Mutations in a minibinder against an ArsR family regulator

The target was an ArsR family transcriptional regulator from Hyphomicrobiales.

Target sequence: MVNTGILPHPDDLRTMSAEAENAASLLKTLAHPGRLMLACALVGNEYSVGELEEMLDIRQPTLSQQLTVLRQAGVVETRREGKQIIYRLTAEKAALLIEALYGIFCGKGKRA

Starting binder sequence: DAELAASLRVAIWFVRFFGPVFRFNLRKSRGDRGARRRVIERGLSLFGEALASARETRRDYRASGRRDPEVLRLIDRLEREALELYREAEAAA

The two are predicted to dock like this:
């Protein structure tokens, strides 16, 4: 029977491993300018929401909304410090990816 | 070409993004010599790497014989932005 518009998949990539799905999920989470900016700022640093708002040009309520998406995806985590909530990047893979992006565009010997 | 120009624009964005982060961290680390040294070392590394990359890109581009004004302008901008921040990190050291 001829396919009805679904083209051939010589290896059924749709049944790929959970690792491929996890990698794709991380990329999808970071594939948003606001979330990418937040993750970039948090590489090697931790900040309160107020500090992120002061440092970055992302206004409320969008700032908190994007931080929530990152937290729910496991990319960032929080801790309470007095009256403030401190965000830090928890996914080591996210930090490595961001460092790789920087190296690709700003590093020696990585140009096209 | 379009690919190189797009790559240079992303590099410029990174340098411009990390500038405010660096300056904020310099202020936040005042009175903490260890933290301040780490912030300065990070800035020297990030902006120095971008500066070296811009200069290498210019040499390679000139060697290729290509002379697209937009690409040359973007290389100049990347170098200028990275050098300014690198010098700020040096002055803070």
């Amino acid at each position: 029977m001829v396919n009805t518009g679904i083209l051939p998949h010589p290896d059924d990539l749709r049944t790929m491993s959970a690792e491929a799905e996890n990698a794709a999920s991380l990329l999808k989470t970071l594939a948003h300018p606001g979330r990418l900016m937040l993750a970039c700022a948090l590489v090697g640093n931790e900040y309160s929401v107020g500090e992120l708002e002061e440092m970055l040009d992302i206004r409320q309520p969008t700032l908190s909304q994007q931080l929530t998406v990152l937290r729910q995806a496991g990319v960032v985590e929080t801790r309470r410090e007095g009256k403030q909530i401190i965000y830090r990047l928890t996914a080591e893979k996210a930090a490595l990816l961001i460092e790789a992006l920087y190296g690709i565009f700003c590093g020696k010997g990585k140009r096209a | 070409d379009a690919e190189l120009a797009a790559s240079l624009r992303v590099a410029i964005w990174f340098v411009r993004f990390f500038g405010p982060v660096f300056r904020f961290n310099l202020r936040k680390s005042r009175g903490d010599r260890g933290a301040r040294r780490r912030v300065i070392e990070r800035g020297l590394s990030l902006f120095g790497e971008a500066l070296a990359s811009a200069r290498e890109t210019r040499r390679d581009y000139r060697a290729s014989g290509r002379r697209d004004p937009e690409v040359l302008r973007l290389i100049d901008r990347l170098e200028r932005e990275a050098l300014e921040l690198y010098r700020e990190a040096e002055a803070a050291a």

All structures were computer models, and their binding was predicted rather than measured.

1. With F17M in helix 1 and S53G in helix 2, the binder was predicted to bind more avidly than the starting design. F17 had rested against target M37, C40, A41 and L56, and the slimmer methionine kept M37 and C40. Position 53 traded a hydrogen bond to the target G107 backbone for one from its own backbone to target R111. Binder A11, V21 and E49 also reached target C106, A41 and Y102, respectively. This suggested a closer fit, though neither mutation could be credited alone. The mutant became the current lead.

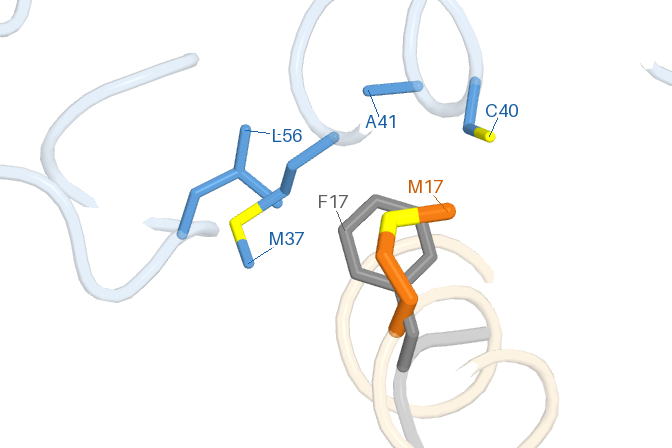
F17M beside target M37, C40, A41 and L56, with the old side chain gray, the new one orange and target residues blue. In every panel, a dashed line is a polar contact in that particular model; the text counts only contacts that most of the models share.

2. The short version for S7N, in helix 1: likely no change in binding. Serine had only grazed target F105 and R111, while asparagine lay against F105. The added contact apparently counted for little, and the mutation was not kept.

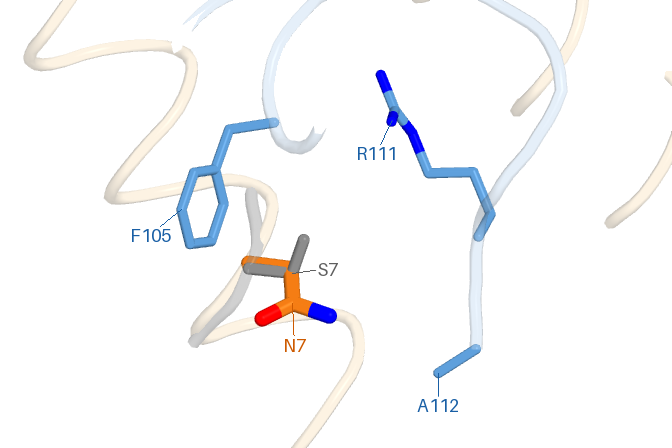
S7N with target F105, R111 and A112.

3. E49L, in helix 2, was computed to be binding-neutral. Leucine met target Y102 and G107 just as glutamate had, and binder T57 gained contact with target K110. The negative charge seemed dispensable here, but the current lead stayed.

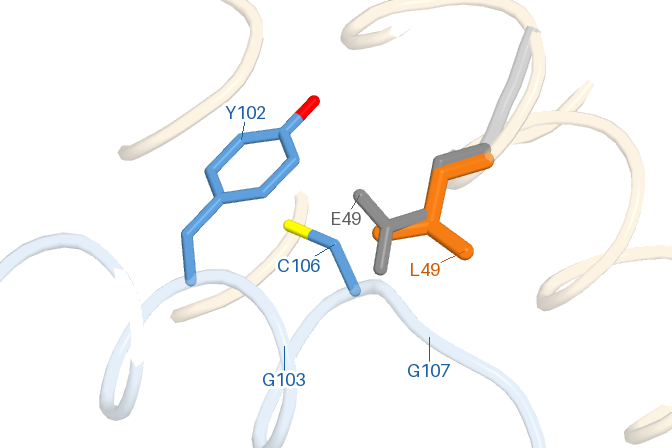
E49L near target Y102, G103, C106 and G107.

4. Given L8F and N25Y in helix 1, the model expected greatly diminished binding. L8 had leaned on target R111, and N25 had hydrogen-bonded to target N45 and Y47. The mutant could not be placed reliably on the target, so its contacts were unknown. A bulky ring may have disrupted the asparagine's polar site, but either mutation could have been responsible, and both were dropped.

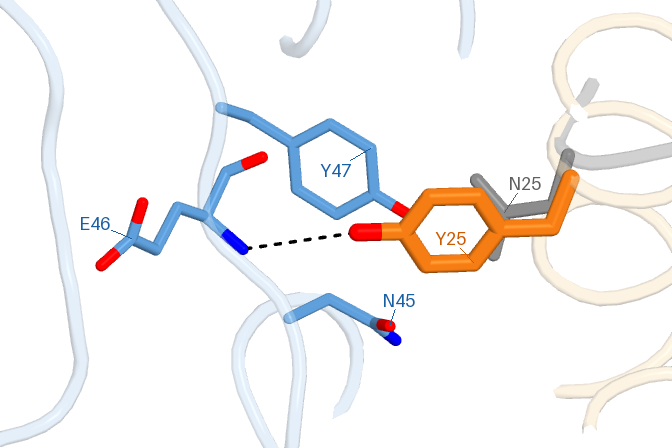
N25Y beside target N45, E46 and Y47.

5. The binder with V10T in helix 1 and the reversion G53S was expected to bind less avidly than the current lead. Threonine retained valine's contact with target F105, while serine bonded to the target G107 backbone again in place of R111. Binder A11, E49 and A52 lost target C106, Y102 and K108, respectively, although binder W13 gained target C40 and binder M17 gained target L56. The cost could have come from a hydroxyl beside an aromatic ring or from the restored serine. Neither was kept.

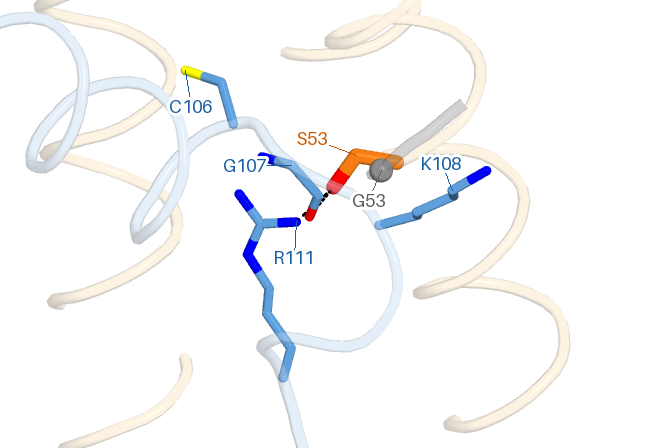
G53S with target C106, G107, K108 and R111.

6. For V21T, in helix 1, the forecast was worse binding. Valine had sat against target A41 and M55, whereas threonine touched Y47 and M55. The side chains are similar in size, so the likely problem was a polar hydroxyl in a hydrophobic patch. Valine stayed.

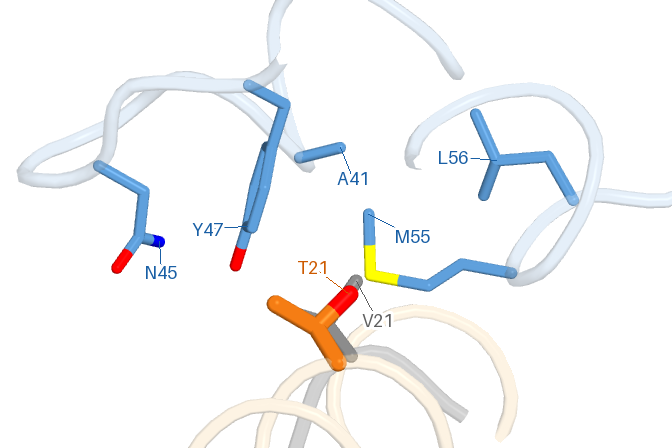
V21T among target A41, N45, Y47, M55 and L56.

7. T57D, in helix 2, was neutral for predicted binding. A hydrogen bond to target R111 gave way to a salt bridge with target K110. Binder S7 picked up a hydrogen bond to target R111, and binder W13 met target C40. Swapping partners along this basic loop seemed an even trade, and the mutation was set aside.

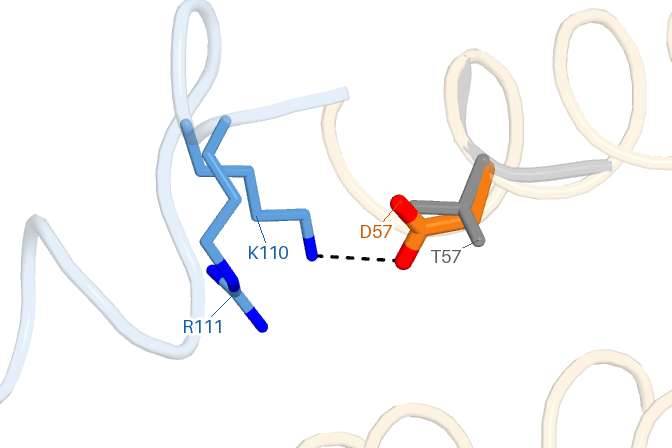
T57D beside target K110 and R111.

8. Given A54E in helix 2, the model expected unaltered binding. Alanine had only brushed target R111, and glutamate found no lasting partner, so an acid merely near the basic loop appeared to offer nothing. The current lead was unchanged.

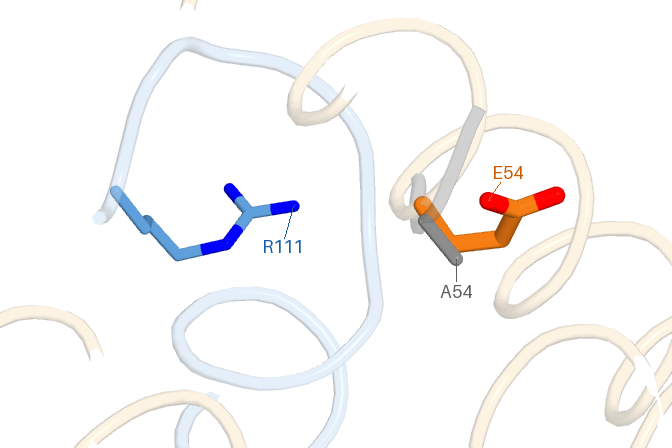
A54E with target R111.

9. The binder with L46F in helix 2 was predicted to bind far less avidly than the current lead. Both residues lay against target Y102 and hydrogen-bonded to it through their backbone. However, binder F18 lost its contact with that tyrosine, while binder W13 gained target C40. The larger ring may have crowded a site shared by the two binder helices. Leucine was retained.

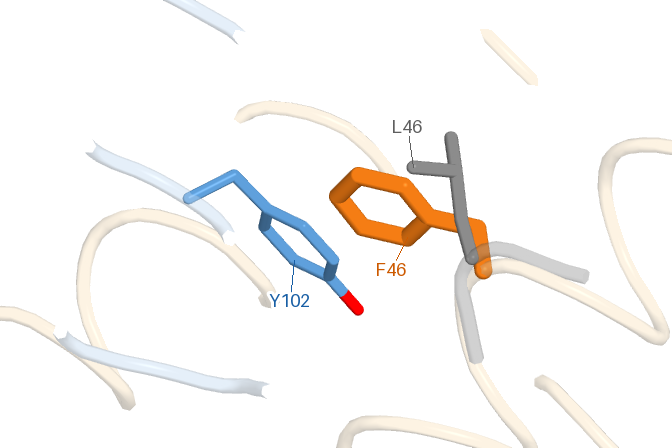
L46F beside target Y102.

10. The short version for W13L, in helix 1: likely worse binding in the model. Tryptophan had covered target L36 and M37, but leucine held no stable contact. Binder M17 reached target L36, and binder F14 lost target C106. The broad indole seemed to supply a reach that leucine lacked, and it stayed.

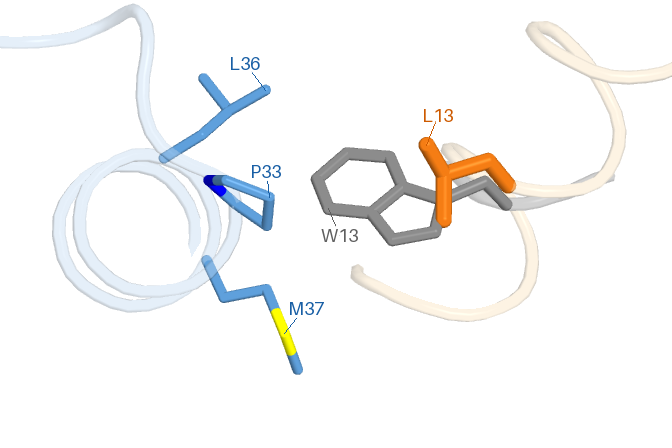
W13L near target P33, L36 and M37.

11. F14L and M17L, both in helix 1, were together modelled as binding-neutral. L14 kept the contacts with target Y102, F105 and C106 but gave up L101, and L17 matched methionine at target M37 and C40. Both sites appeared to accept another hydrophobic side chain, although opposing effects could have cancelled. The pair was not adopted.

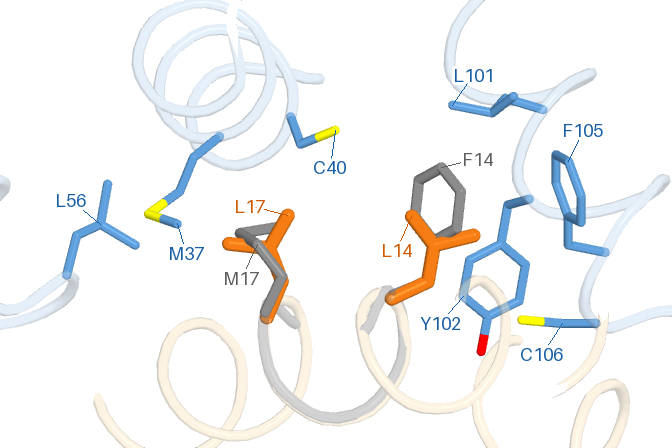
F14L and M17L with target M37, C40, L56, L101, Y102, F105 and C106.

12. Given P20L in helix 1, the model expected improved binding. Proline had skimmed target M55, and leucine touched M55 and L56 only lightly. The gains lay elsewhere: binder W13 met target C40, binder M17 met target L56, and binder R42 formed a salt bridge with target E99. Proline cannot donate a helical backbone hydrogen bond, so its removal plausibly let the helix seat better. This mutant became the current lead.

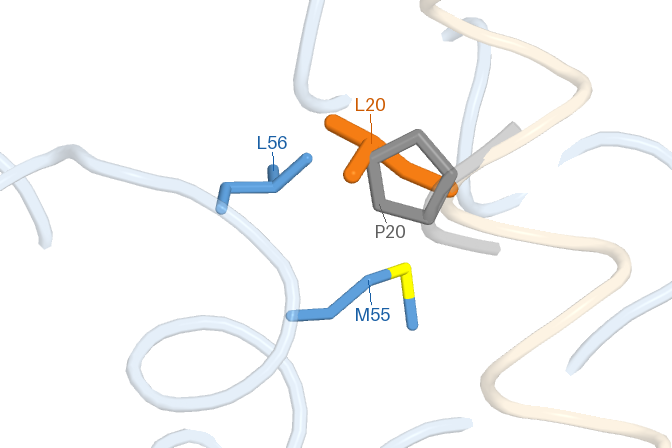
P20L beside target M55 and L56.

13. With V10F in helix 1 and A50R in helix 2, the binder was expected to bind much less avidly than the current lead. F10 added target L101 to valine's F105 contact. Alanine had scarcely reached target Y102 and C106, whereas arginine pressed against Y102 and hydrogen-bonded to it and to the C106 backbone. The binder shifted, pulling its A11 and F14 off target F105 and its F18 off target Y102. Bulk at either position probably displaced these contacts, and both mutations were discarded.

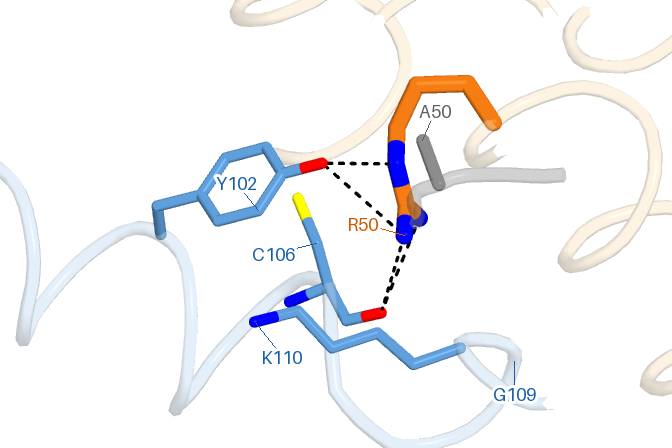
A50R with target Y102, C106, G109 and K110.

14. A11W with F14Y, in helix 1, was a large loss for predicted binding. Position 11 moved from target F105 and C106 to C106 and G107. Y14 exchanged target F105 for C106 and hydrogen-bonded to the target I98 backbone. Binder F18 lost target C40, binder R42 lost its salt bridge, and binder L46 lost its hydrogen bond. The central packing appeared disturbed, but this mutant could not apportion the blame. Neither mutation was kept.

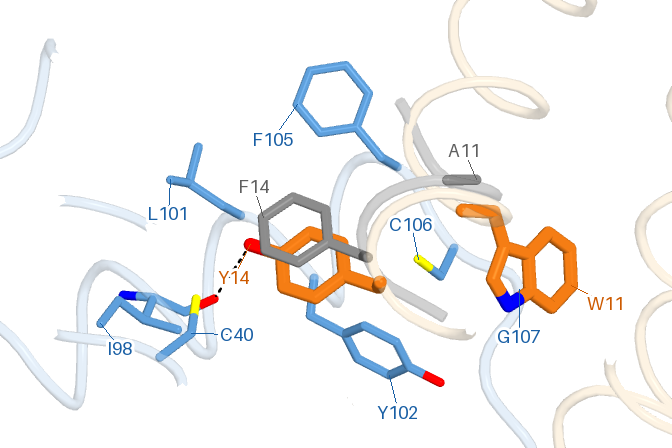
F14Y and A11W among target C40, I98, L101, Y102, F105, C106 and G107.

15. For L20V in helix 1 and D60E in helix 2, the forecast was no change in binding. Valine settled against target M55, which leucine had only grazed, and glutamate reached target K110 where aspartate had lacked a steady partner. Leucine itself therefore seemed inessential at position 20, though the current lead stood.

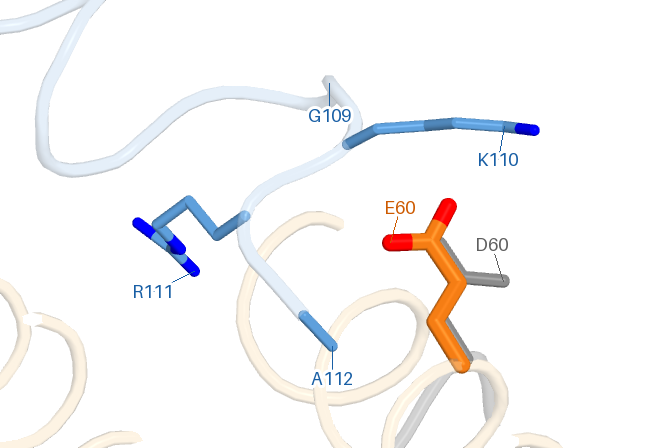
D60E near target G109, K110, R111 and A112.

16. R42K, in helix 2, was computed to be binding-neutral. Lysine lost the salt bridge to target E99 and formed no stable replacement, while binder L8 gained contact with target R111. The bridge apparently contributed little. The mutation was not carried forward.

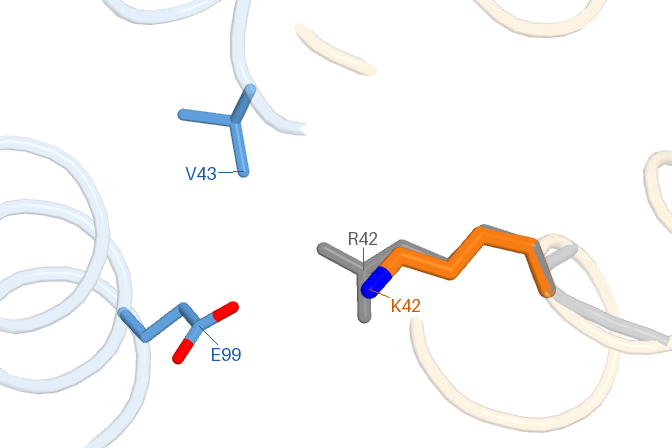
R42K with target V43 and E99.

17. Given F14Y alone, the model expected sharply diminished binding. Tyrosine preserved the contacts with target L101, Y102 and F105, added C40, and hydrogen-bonded to the I98 backbone, so the contacts alone did not explain the loss. Burying a hydroxyl in this hydrophobic pocket may have cost more than the bond repaid. F14Y was thus damaging even without A11W, and phenylalanine stayed.

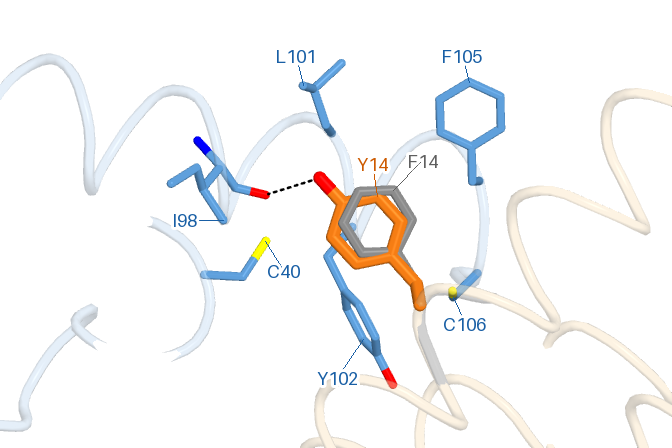
F14Y among target C40, I98, L101, Y102, F105 and C106.

18. The binder with R42N and A54Q in helix 2 was predicted to bind about as avidly as the current lead. Asparagine gave up the bridge to target E99, and position 54 had no steady contact before or after. The bridge again looked optional, and neither mutation was adopted.

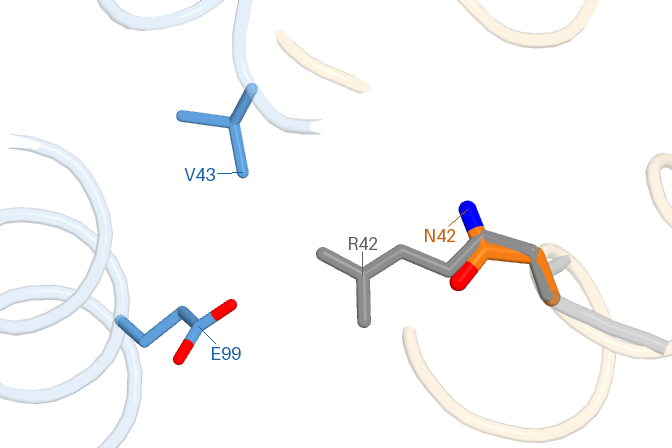
R42N beside target V43 and E99.

19. V10I with L20R, in helix 1, was modelled as binding-neutral. Isoleucine kept valine's contact with target F105. Arginine replaced leucine's light contacts with a hydrogen bond to the target M55 backbone and a salt bridge to target D57. Similar results with leucine, valine and arginine suggested that the absence of proline mattered most, although the latter two came with other mutations. The current lead remained.

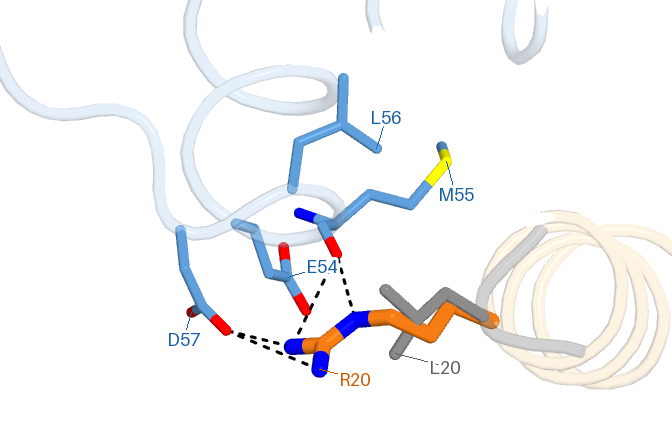
L20R with target E54, M55, L56 and D57.

The best design carried F17M, P20L and S53G. Its interface was modelled with confidence, and its predicted binding was far better than the starting design's.

Final binder sequence: DAELAASLRVAIWFVRMFGLVFRFNLRKSRGDRGARRRVIERGLSLFGEALAGARETRRDYRASGRRDPEVLRLIDRLEREALELYREAEAAA

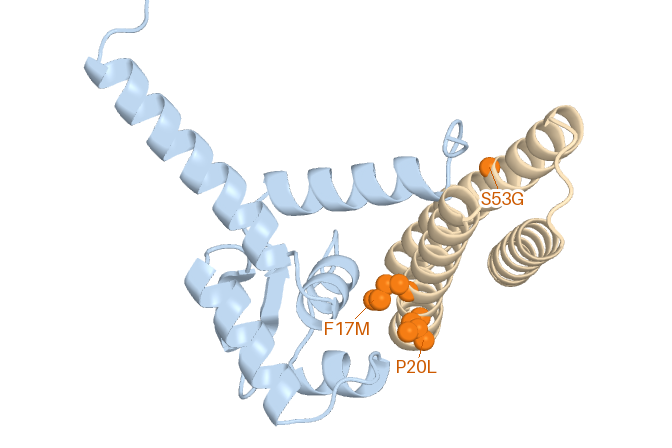
The final complex, with the target pale blue, the binder pale orange and the side chains that differ from the start as orange spheres.

The predictions favored a hydrophobic binder face fitted closely around target L101, Y102, F105 and C106. That meant valine or isoleucine at binder position 10, phenylalanine or possibly leucine at 14, phenylalanine at 18 and leucine at 46. Alanine looked safest at 11 and 50, although larger residues there were tried only in pairs. Across target L36 to A41 and M55, the preference was for tryptophan at binder position 13, methionine or leucine at 17 and valine at 21. Glycine at 53 was favored only as part of a pair.

Toward the edge, binder F24 covered target Y47 and M55, binder N25 bonded to target N45 and Y47, and binder R27 and K28 paired with target E54 and E51, though none was tested alone. The changes to avoid were proline at binder position 20, tyrosine at 14, threonine at 21, leucine at 13 and extra bulk beside target Y102. Mutants that gained or lost peripheral salt bridges generally left predicted binding about the same.